# Fitting a minibinder to a Rothia nasimurium acyltransferase

The binder covers a surface near the N terminus of an acyltransferase from Rothia nasimurium. There, a helix bearing isoleucines, lysines and a methionine leads through a phenylalanine-containing loop into a more polar helix.

Target sequence: MGIKKSIILIKEYMTYSKFTANSQRWEVLNRRGYPNIQQSIIGHSLRLEGKNITIGEGVFINNDVYIECQAPVIIGDNTAIGPGTRILTATHDSSNPACRAGVVTHHGVQIGKGCWIGANVTILPGTVIGDGAVIGAGAVVTSSLPPHSLSVGIPAKKIKDLPL

Starting minibinder, 73 residues: MEYTELEKRLIEIAREAERTGNYGLEAFDVLDEIGDDEDAQRIAIAFFEAFMNGEDTVEAVIRKIEEVKEARS

Predicted structure:
Amino acid sequence: MGIKKSIILIKEYMTYSKFTANSQRWEVLNRRGYPNIQQSIIGHSLRLEGKNITIGEGVFINNDVYIECQAPVIIGDNTAIGPGTRILTATHDSSNPACRAGVVTHHGVQIGKGCWIGANVTILPGTVIGDGAVIGAGAVVTSSLPPHSLSVGIPAKKIKDLPL
Amino acid sequence: MEYTELEKRLIEIAREAERTGNYGLEAFDVLDEIGDDEDAQRIAIAFFEAFMNGEDTVEAVIRKIEEVKEARS
Repeated sequence: MGIKKSIILIKEYMTYSKFTANSQRWEVLNRRGYPNIQQSIIGHSLRLEGKNITIGEGVFINNDVYIECQAPVIIGDNTAIGPGTRILTATHDSSNPACRAGVVTHHGVQIGKGCWIGANVTILPGTVIGDGAVIGAGAVVTSSLPPHSLSVGIPAKKIKDLPL
Repeated sequence: MEYTELEKRLIEIAREAERTGNYGLEAFDVLDEIGDDEDAQRIAIAFFEAFMNGEDTVEAVIRKIEEVKEARS
């Protein structure tokens, strides 16, 4: 393995490893081509697939989060995201029975300000989660969810309003 | 031995990494600045290998700097 390739792999490892402080990872990501990531706390083992991500100030992202961002992903200020959560922007045309994973398309995801996204949540392409929403652990967000609400389950559904 | 500015930065990064358990932002800046300088790349690799193996990182960096300088003389 060439010495230049070793440096590239070391930089990639350093960016996402537990040995880069969670409070510094947003600055590391800025240096690595993610200029729209504001001051935040980002856990180790983040996986980013694409470049089109905006992370607001005061965001907390726990460990092992997976984010596709070939289409825009926007995470509003002060939102917390639980460990293992996946944000997806890619989907496929499924009209062909010979190949259900057909032509790929990308649709953004917007998560509002002050949200609490639980652990192991799956957020599907083209969804909007309103400001101040809480999404229960293990939920699958298949459609947009209202602000200031608690939603749970598969598919995620609102079960109550939260105080303003 | 007199150290270049880059070598001084690598030694200080090693000291900070031993003190805090983290590489810090300066390590990323140095890796970007060394570019294709193969001797600097070898020193940086020695840092990361020692750090990842829990070895004396400062000693590893200094030893590699000395090896690189001796090979040039």

All structures here are predicted, and every change in binding is a computational model's judgment of those interfaces rather than a measurement. Each variant is made from, and compared with, the incumbent, meaning the best design so far.

## D29W/L31A/F51Y

What happens when helix 2 takes D29W and L31A, and helix 3 takes F51Y?

Prediction: The variant comes out far behind the starting design and has no reliable placement on the target. Binder D29 originally forms a salt bridge with target R31, while L31 rests against target K11 and M14, and F51 against target F19. Losing the charge, shrinking the leucine or adding the hydroxyl could each contribute.

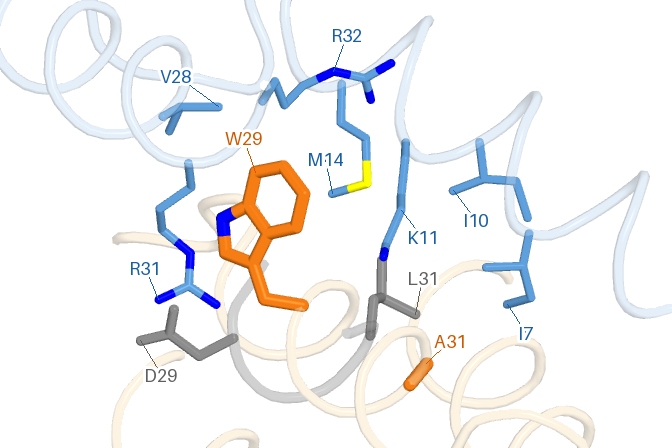
L31A and D29W are shown with old side chains in gray, new ones in orange, and target residues, including K11, M14 and R31, in blue. Here and below, any dashes link polar atoms that lie close in one sampled model; the text follows the consensus of the predictions, so the two can differ.

## Y23R/D32W/Q41M

How does the loop replacement Y23R fare alongside the helical replacements D32W and Q41M?

Prediction: Predicted affinity is lower, and the binding geometry is uncertain. In the incumbent, Y23 touches target M14, F19 and T20 and hydrogen bonds to S17 and the F19 backbone. Binder D32 pairs with target K11, and Q41 meets target I3 and I7. Giving up both an aromatic ring and a salt bridge is a plausible cost.

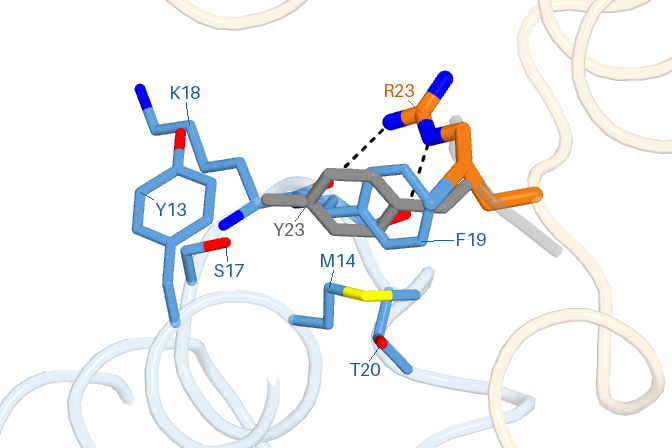
Y23R is shown beside target M14, S17, F19 and T20.

## F28R

What does F28R, alone in helix 2, do?

Prediction: The predicted effect is strongly negative. Binder F28 lies against target M14, T15 and V28, spanning both target helices, whereas the arginine variant finds no convincing bound position. This largely nonpolar patch probably suits a phenyl ring much better than a charged group that is costly to remove from water.

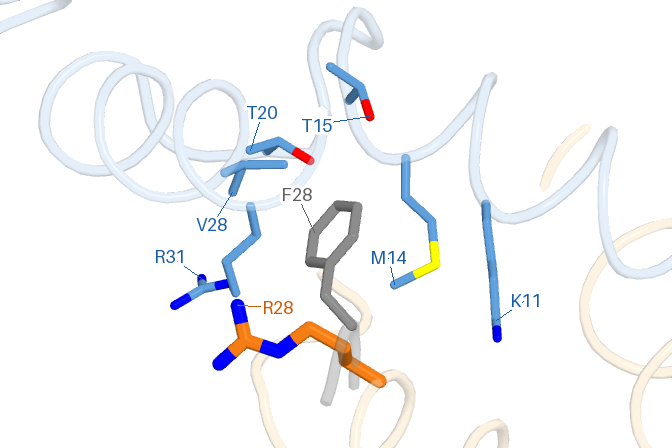
F28R appears among target residues including M14, T15, V28 and R31.

## D36E

What follows from lengthening an acidic loop residue with D36E?

Prediction: Predicted affinity is essentially unchanged, so the starting design stays. The glutamate keeps the salt bridge to target K4 and adds packing against it. Elsewhere, binder Y23 gains a hydrogen bond to target T20, and I45 reaches target S6, but these extra contacts bring no evident advantage.

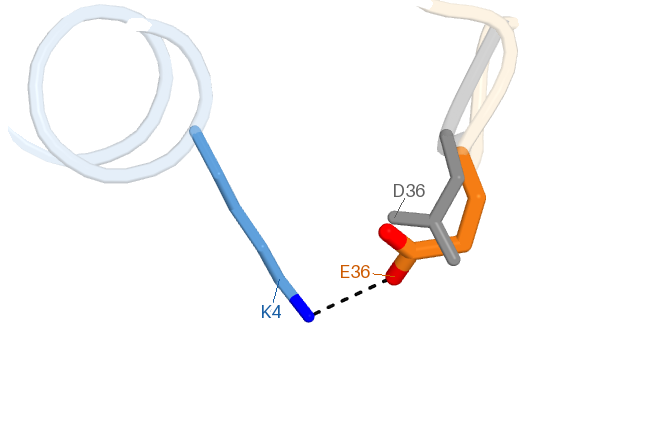
D36E is shown with target K4.

## F28Y/D32R/F48E

Where does a variant with F28Y and D32R in helix 2 and F48E in helix 3 stand?

Prediction: It scores far below the incumbent, and its contacts cannot be assigned with confidence. D32R puts a positive charge where an acid pairs with target K11. F48E puts a negative one where a ring covers target I10 and M14, and F28Y adds a hydroxyl to the ring contacting target M14, T15 and V28. Any of these could be a mismatch.

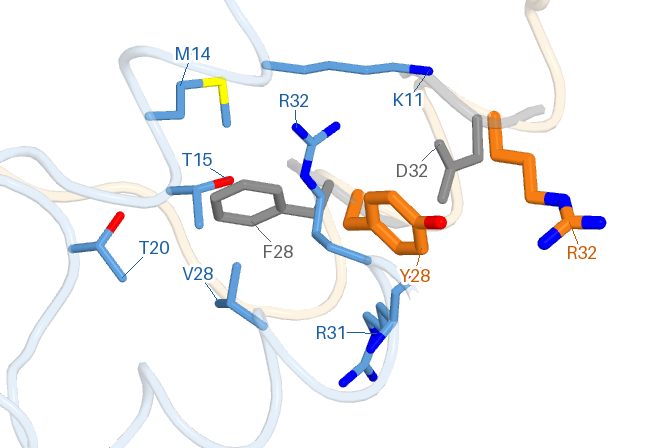
F28Y and D32R, with the variant laid onto the earlier design's pose, are shown near target K11, M14, T15 and V28.

## F48Y

How does adding a single hydroxyl to helix 3, through F48Y, affect the design?

Prediction: The variant comes out far ahead and becomes the incumbent. Tyrosine lies against target I10 and M14, just as phenylalanine does, so the contacts do not explain the gain. One possibility is that this site favors a ring with a polar tip.

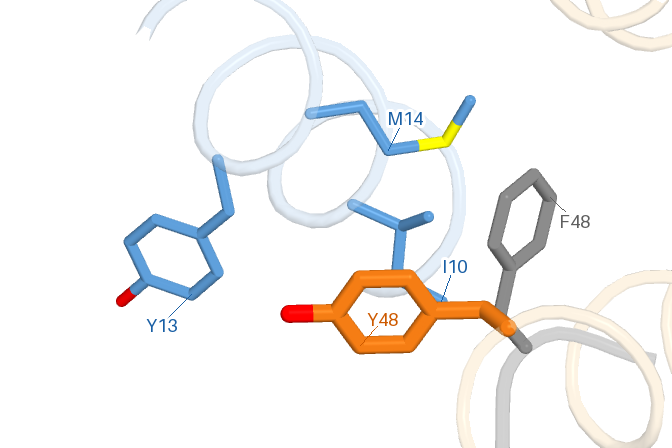
F48Y is shown against target I10, Y13 and M14.

## Y23W/L25N/L31F

What comes of Y23W in the loop together with L25N and L31F in helix 2?

Prediction: The variant scores about level with the incumbent and is not kept. Binder W23 preserves the backbone hydrogen bond to target F19 and adds contact with T20. Binder N25 hydrogen bonds to target Q24 and E27 but loses leucine's contact with R31. Binder F31 extends beyond target K11 and M14 to I7 and I10. The replacements may each be neutral, or may offset one another.

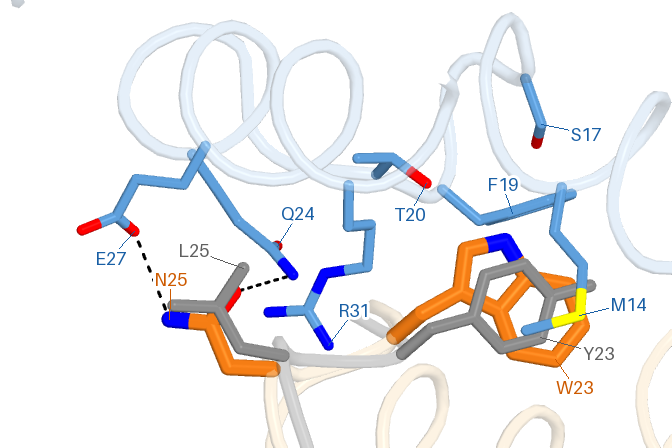
Y23W and L25N appear with target M14, F19, T20, Q24 and E27.

## L25Y/D36Y/F51Y

How does the binder respond to the tyrosines of L25Y, D36Y and F51Y?

Prediction: Predicted affinity is much lower, and no dependable complex emerges. In the incumbent, L25 touches target Q24, E27 and R31, F51 touches target F19, and the loop residue D36 has no lasting partner. Crowding at either helical position is possible, though the effects cannot be separated.

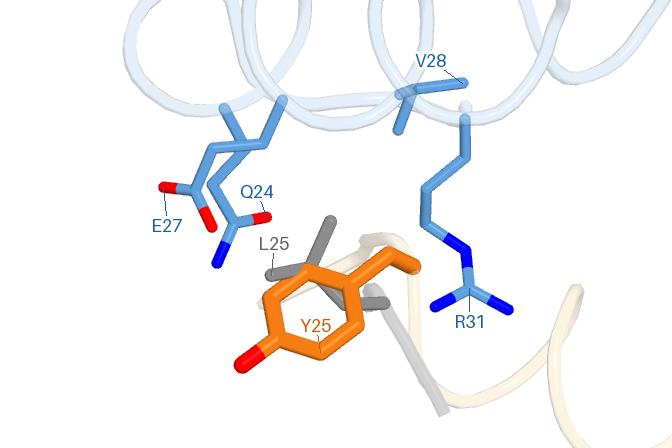
L25Y is shown near target Q24, E27, V28 and R31.

## L31W/D36Y/F51L

What is the effect of combining L31W, D36Y and F51L?

Prediction: This combination falls far behind, leaving the binder's placement unresolved. Tryptophan may be too large where binder L31 meets target K11 and M14, even though phenylalanine fits there in an earlier variant. F51L also removes the ring beside target F19, and D36Y takes a charge out of the loop.

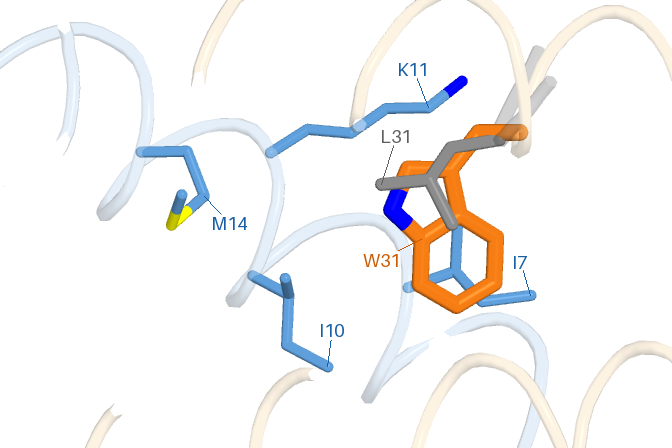
L31W appears beside target I7, I10, K11 and M14.

## I13A/A27V/F51K

How do I13A, A27V and F51K, one in each helix, fare together?

Prediction: The predicted effect is positive, and all three are carried forward. Binder A27 only grazes target M14, whereas the larger valine packs against it. Binder K51 keeps the contact with target F19, presumably through its hydrocarbon stem, and position 13 stays off the interface. Better filling around target M14 is plausible, but no single replacement can claim the gain.

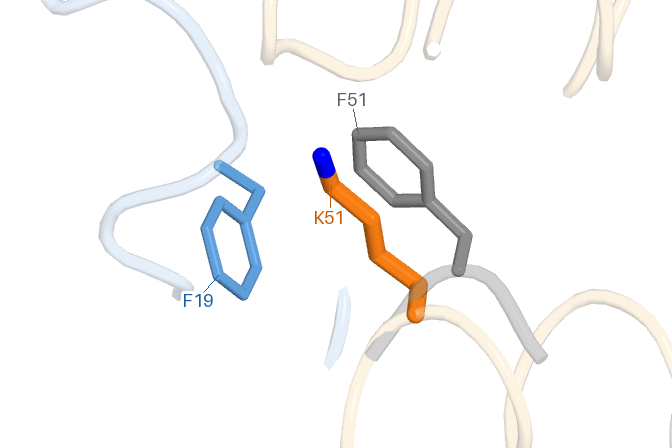
F51K is shown next to target F19.

## V27P/E38M/Q41N

What happens with V27P in helix 2 plus E38M and Q41N in helix 3?

Prediction: The variant scores far below the incumbent, with no trustworthy bound arrangement. Proline lacks a backbone amide hydrogen and may distort the helix where V27 meets target M14. The shorter N41 may also miss glutamine's partners, target I3 and I7. Binder E38 has only a glancing contact with target I3 to lose.

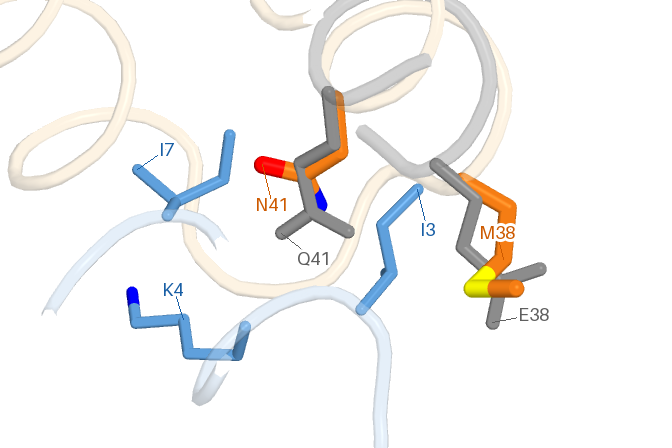
Q41N and E38M are shown with target I3, K4 and I7.

## L25Q/F28I/D29G

Where do L25Q, F28I and D29G, all in helix 2, leave the design?

Prediction: It comes out behind. Binder Q25 trades leucine's broader packing for a hydrogen bond to target Q24. Binder I28 keeps target M14 and T15 but loses V28, and glycine cannot form the salt bridge to target R31. Despite some new contacts elsewhere, the binder's loop also sheds packing at N22 and Y23. A looser hold on the target's second helix may explain the decline.

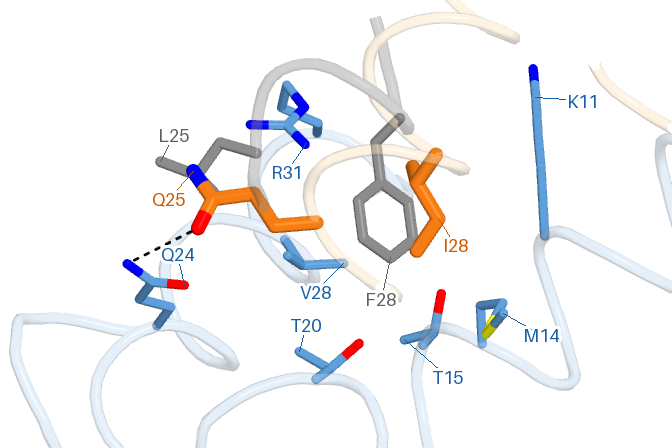
F28I and L25Q appear near target M14, T15, Q24, V28 and R31.

## F28W/Q41N/Y48Q

What results from F28W in helix 2 with Q41N and Y48Q in helix 3?

Prediction: The predicted effect is large and negative, and the new interface is too uncertain to describe. Y48Q removes a ring that now covers target I10, Y13 and M14. Tryptophan may overfill the space by target M14, T15 and V28, while Q41N again shortens the side chain facing target I3 and I7.

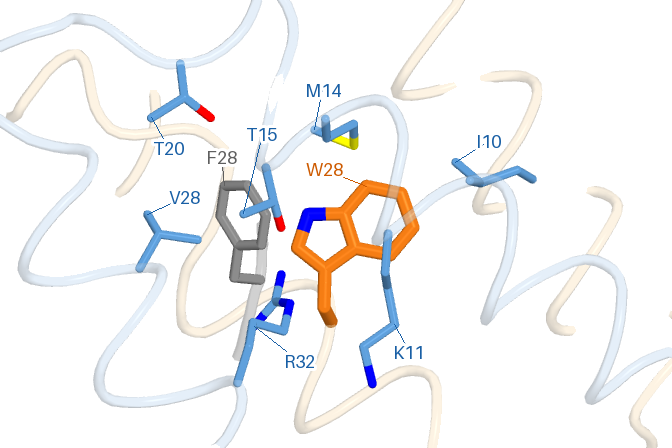
F28W is shown among target residues including M14, T15 and V28.

## K51Y

What does K51Y do on its own in helix 3?

Prediction: Predicted affinity is far lower. Tyrosine still touches target F19, and binder V27 and F47 now do too. However, binder N22 loses target F19 and A21, and Y23 loses target M14. The ring seems to rearrange the packing around the target's loop at the expense of the binder's own loop. Both earlier variants containing Y51 also fall far behind.

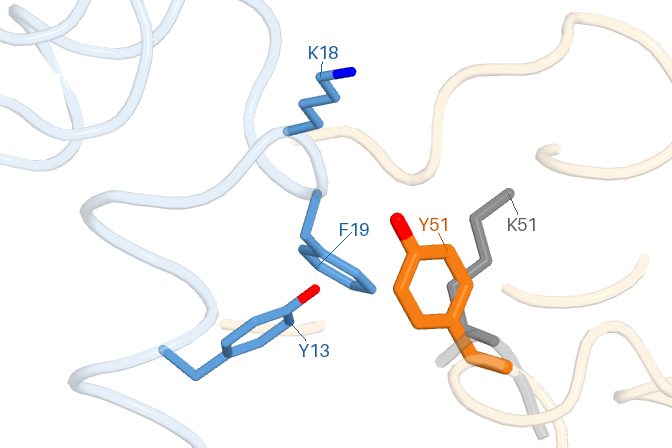
K51Y appears with target Y13, K18 and F19.

## E2N/A17L/A40L

How do E2N near the N terminus, A17L in helix 1 and A40L in helix 3 fare?

Prediction: The variant scores above the incumbent and takes its place. None of these positions holds a steady target contact before or after, and the only contact gained is between binder I45 and target S6. That explains little, although the leucines might steady the binder's helices.

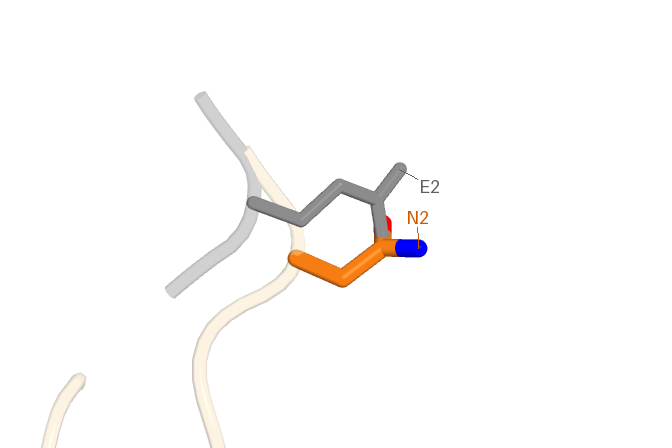
E2N is shown with no target residue close enough to be drawn.

## L25A/F28H/K51R

What follows from L25A and F28H in helix 2 together with K51R in helix 3?

Prediction: The design comes out far behind. Binder A25 only brushes target V28 and R31, where leucine packs against both, as well as Q24 and E27. The more polar H28 loses target T15, while R51 keeps target F19. Binder Y48 also loses target M14. Thinner hydrophobic packing is a likely cause, despite new contacts from binder F47 and M52.

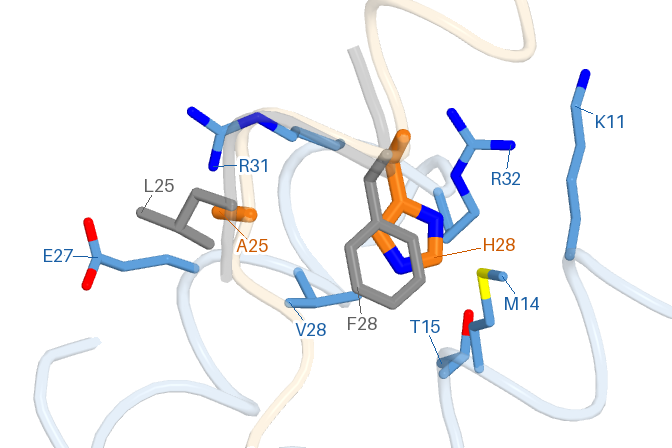
F28H and L25A are shown near target M14, T15, E27, V28 and R31.

## N22D/A44V/F47H

How does N22D in the loop combine with A44V and F47H in helix 3?

Prediction: The result is much lower predicted affinity. Binder residue 22 shifts from target F19 to A21, residue 47 loses its faint contact with target M14, and Y48 also parts from that methionine. Binder V44 gains packing against target I7 and I10, apparently without making up for the other changes.

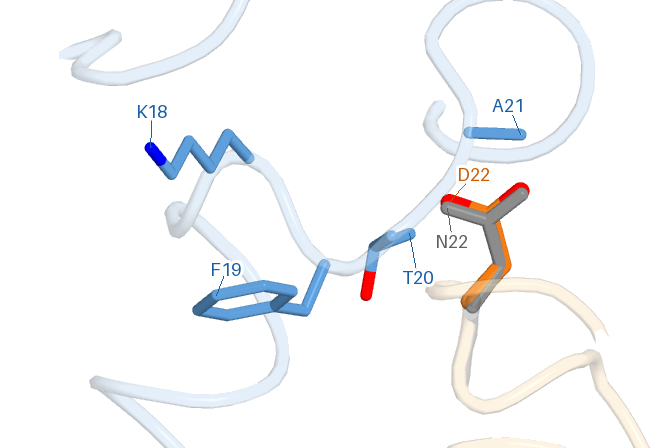
N22D appears beside target K18, F19, T20 and A21.

## L6I

What is the effect of L6I in helix 1?

Prediction: The predicted effect is neutral, and the incumbent stays. Neither side chain makes lasting contact with the target, and their similar size and hydrophobicity probably leave the binder much as it is.

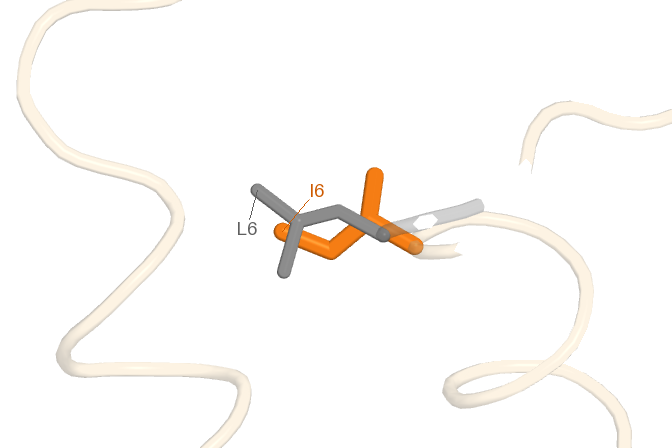
L6I is shown without target residues, none being near enough to draw.

## The resulting design

The best design overall carries E2N/I13A/A17L/A27V/A40L/F48Y/F51K. It comes out far ahead of the starting design in the prediction, with a confidently modelled interface.

Final sequence: MNYTELEKRLIEAARELERTGNYGLEVFDVLDEIGDDEDLQRIAIAFYEAKMNGEDTVEAVIRKIEEVKEARS

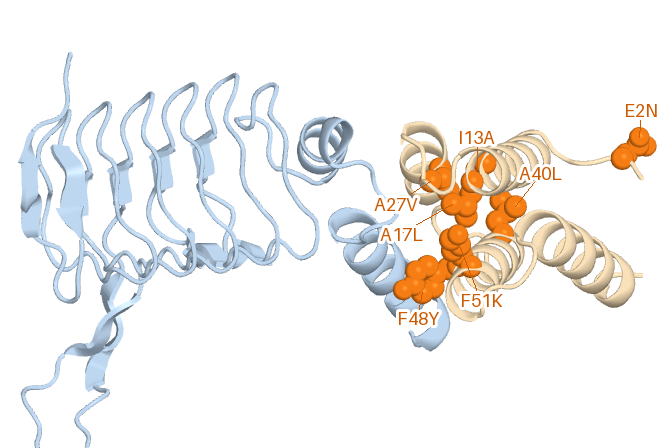
The whole final complex is shown with the target in pale blue, the binder in pale orange, and side chains that differ from the start as orange spheres.

## What this target wants from a binder

The predictions favor a hydrophobic cluster around target M14, supplied by binder Y23, V27, F28, L31 and Y48. Single replacements give the firmest lessons: tyrosine is much preferred to phenylalanine at binder position 48, phenylalanine to arginine at 28, and lysine to tyrosine at 51, beside target F19.

Around that center, the favored design keeps binder acids D29, D32 and D36 opposite target R31, K11 and K4, respectively. Binder N22 and Y23 hold the target's loop, L25 covers its second helix, and Q41, R42 and I45 line the isoleucines of its first. Glutamate is tolerated at binder position 36, as is the combination Y23W/L25N/L31F, and replacements away from the interface can help as a group.

Beyond F28R and K51Y, the predictions disfavor combinations that replace binder F28, remove the ring at 48, discard the acid at 29 or 32, or put proline in helix 2. These warnings are less certain, because each rests on several replacements made together.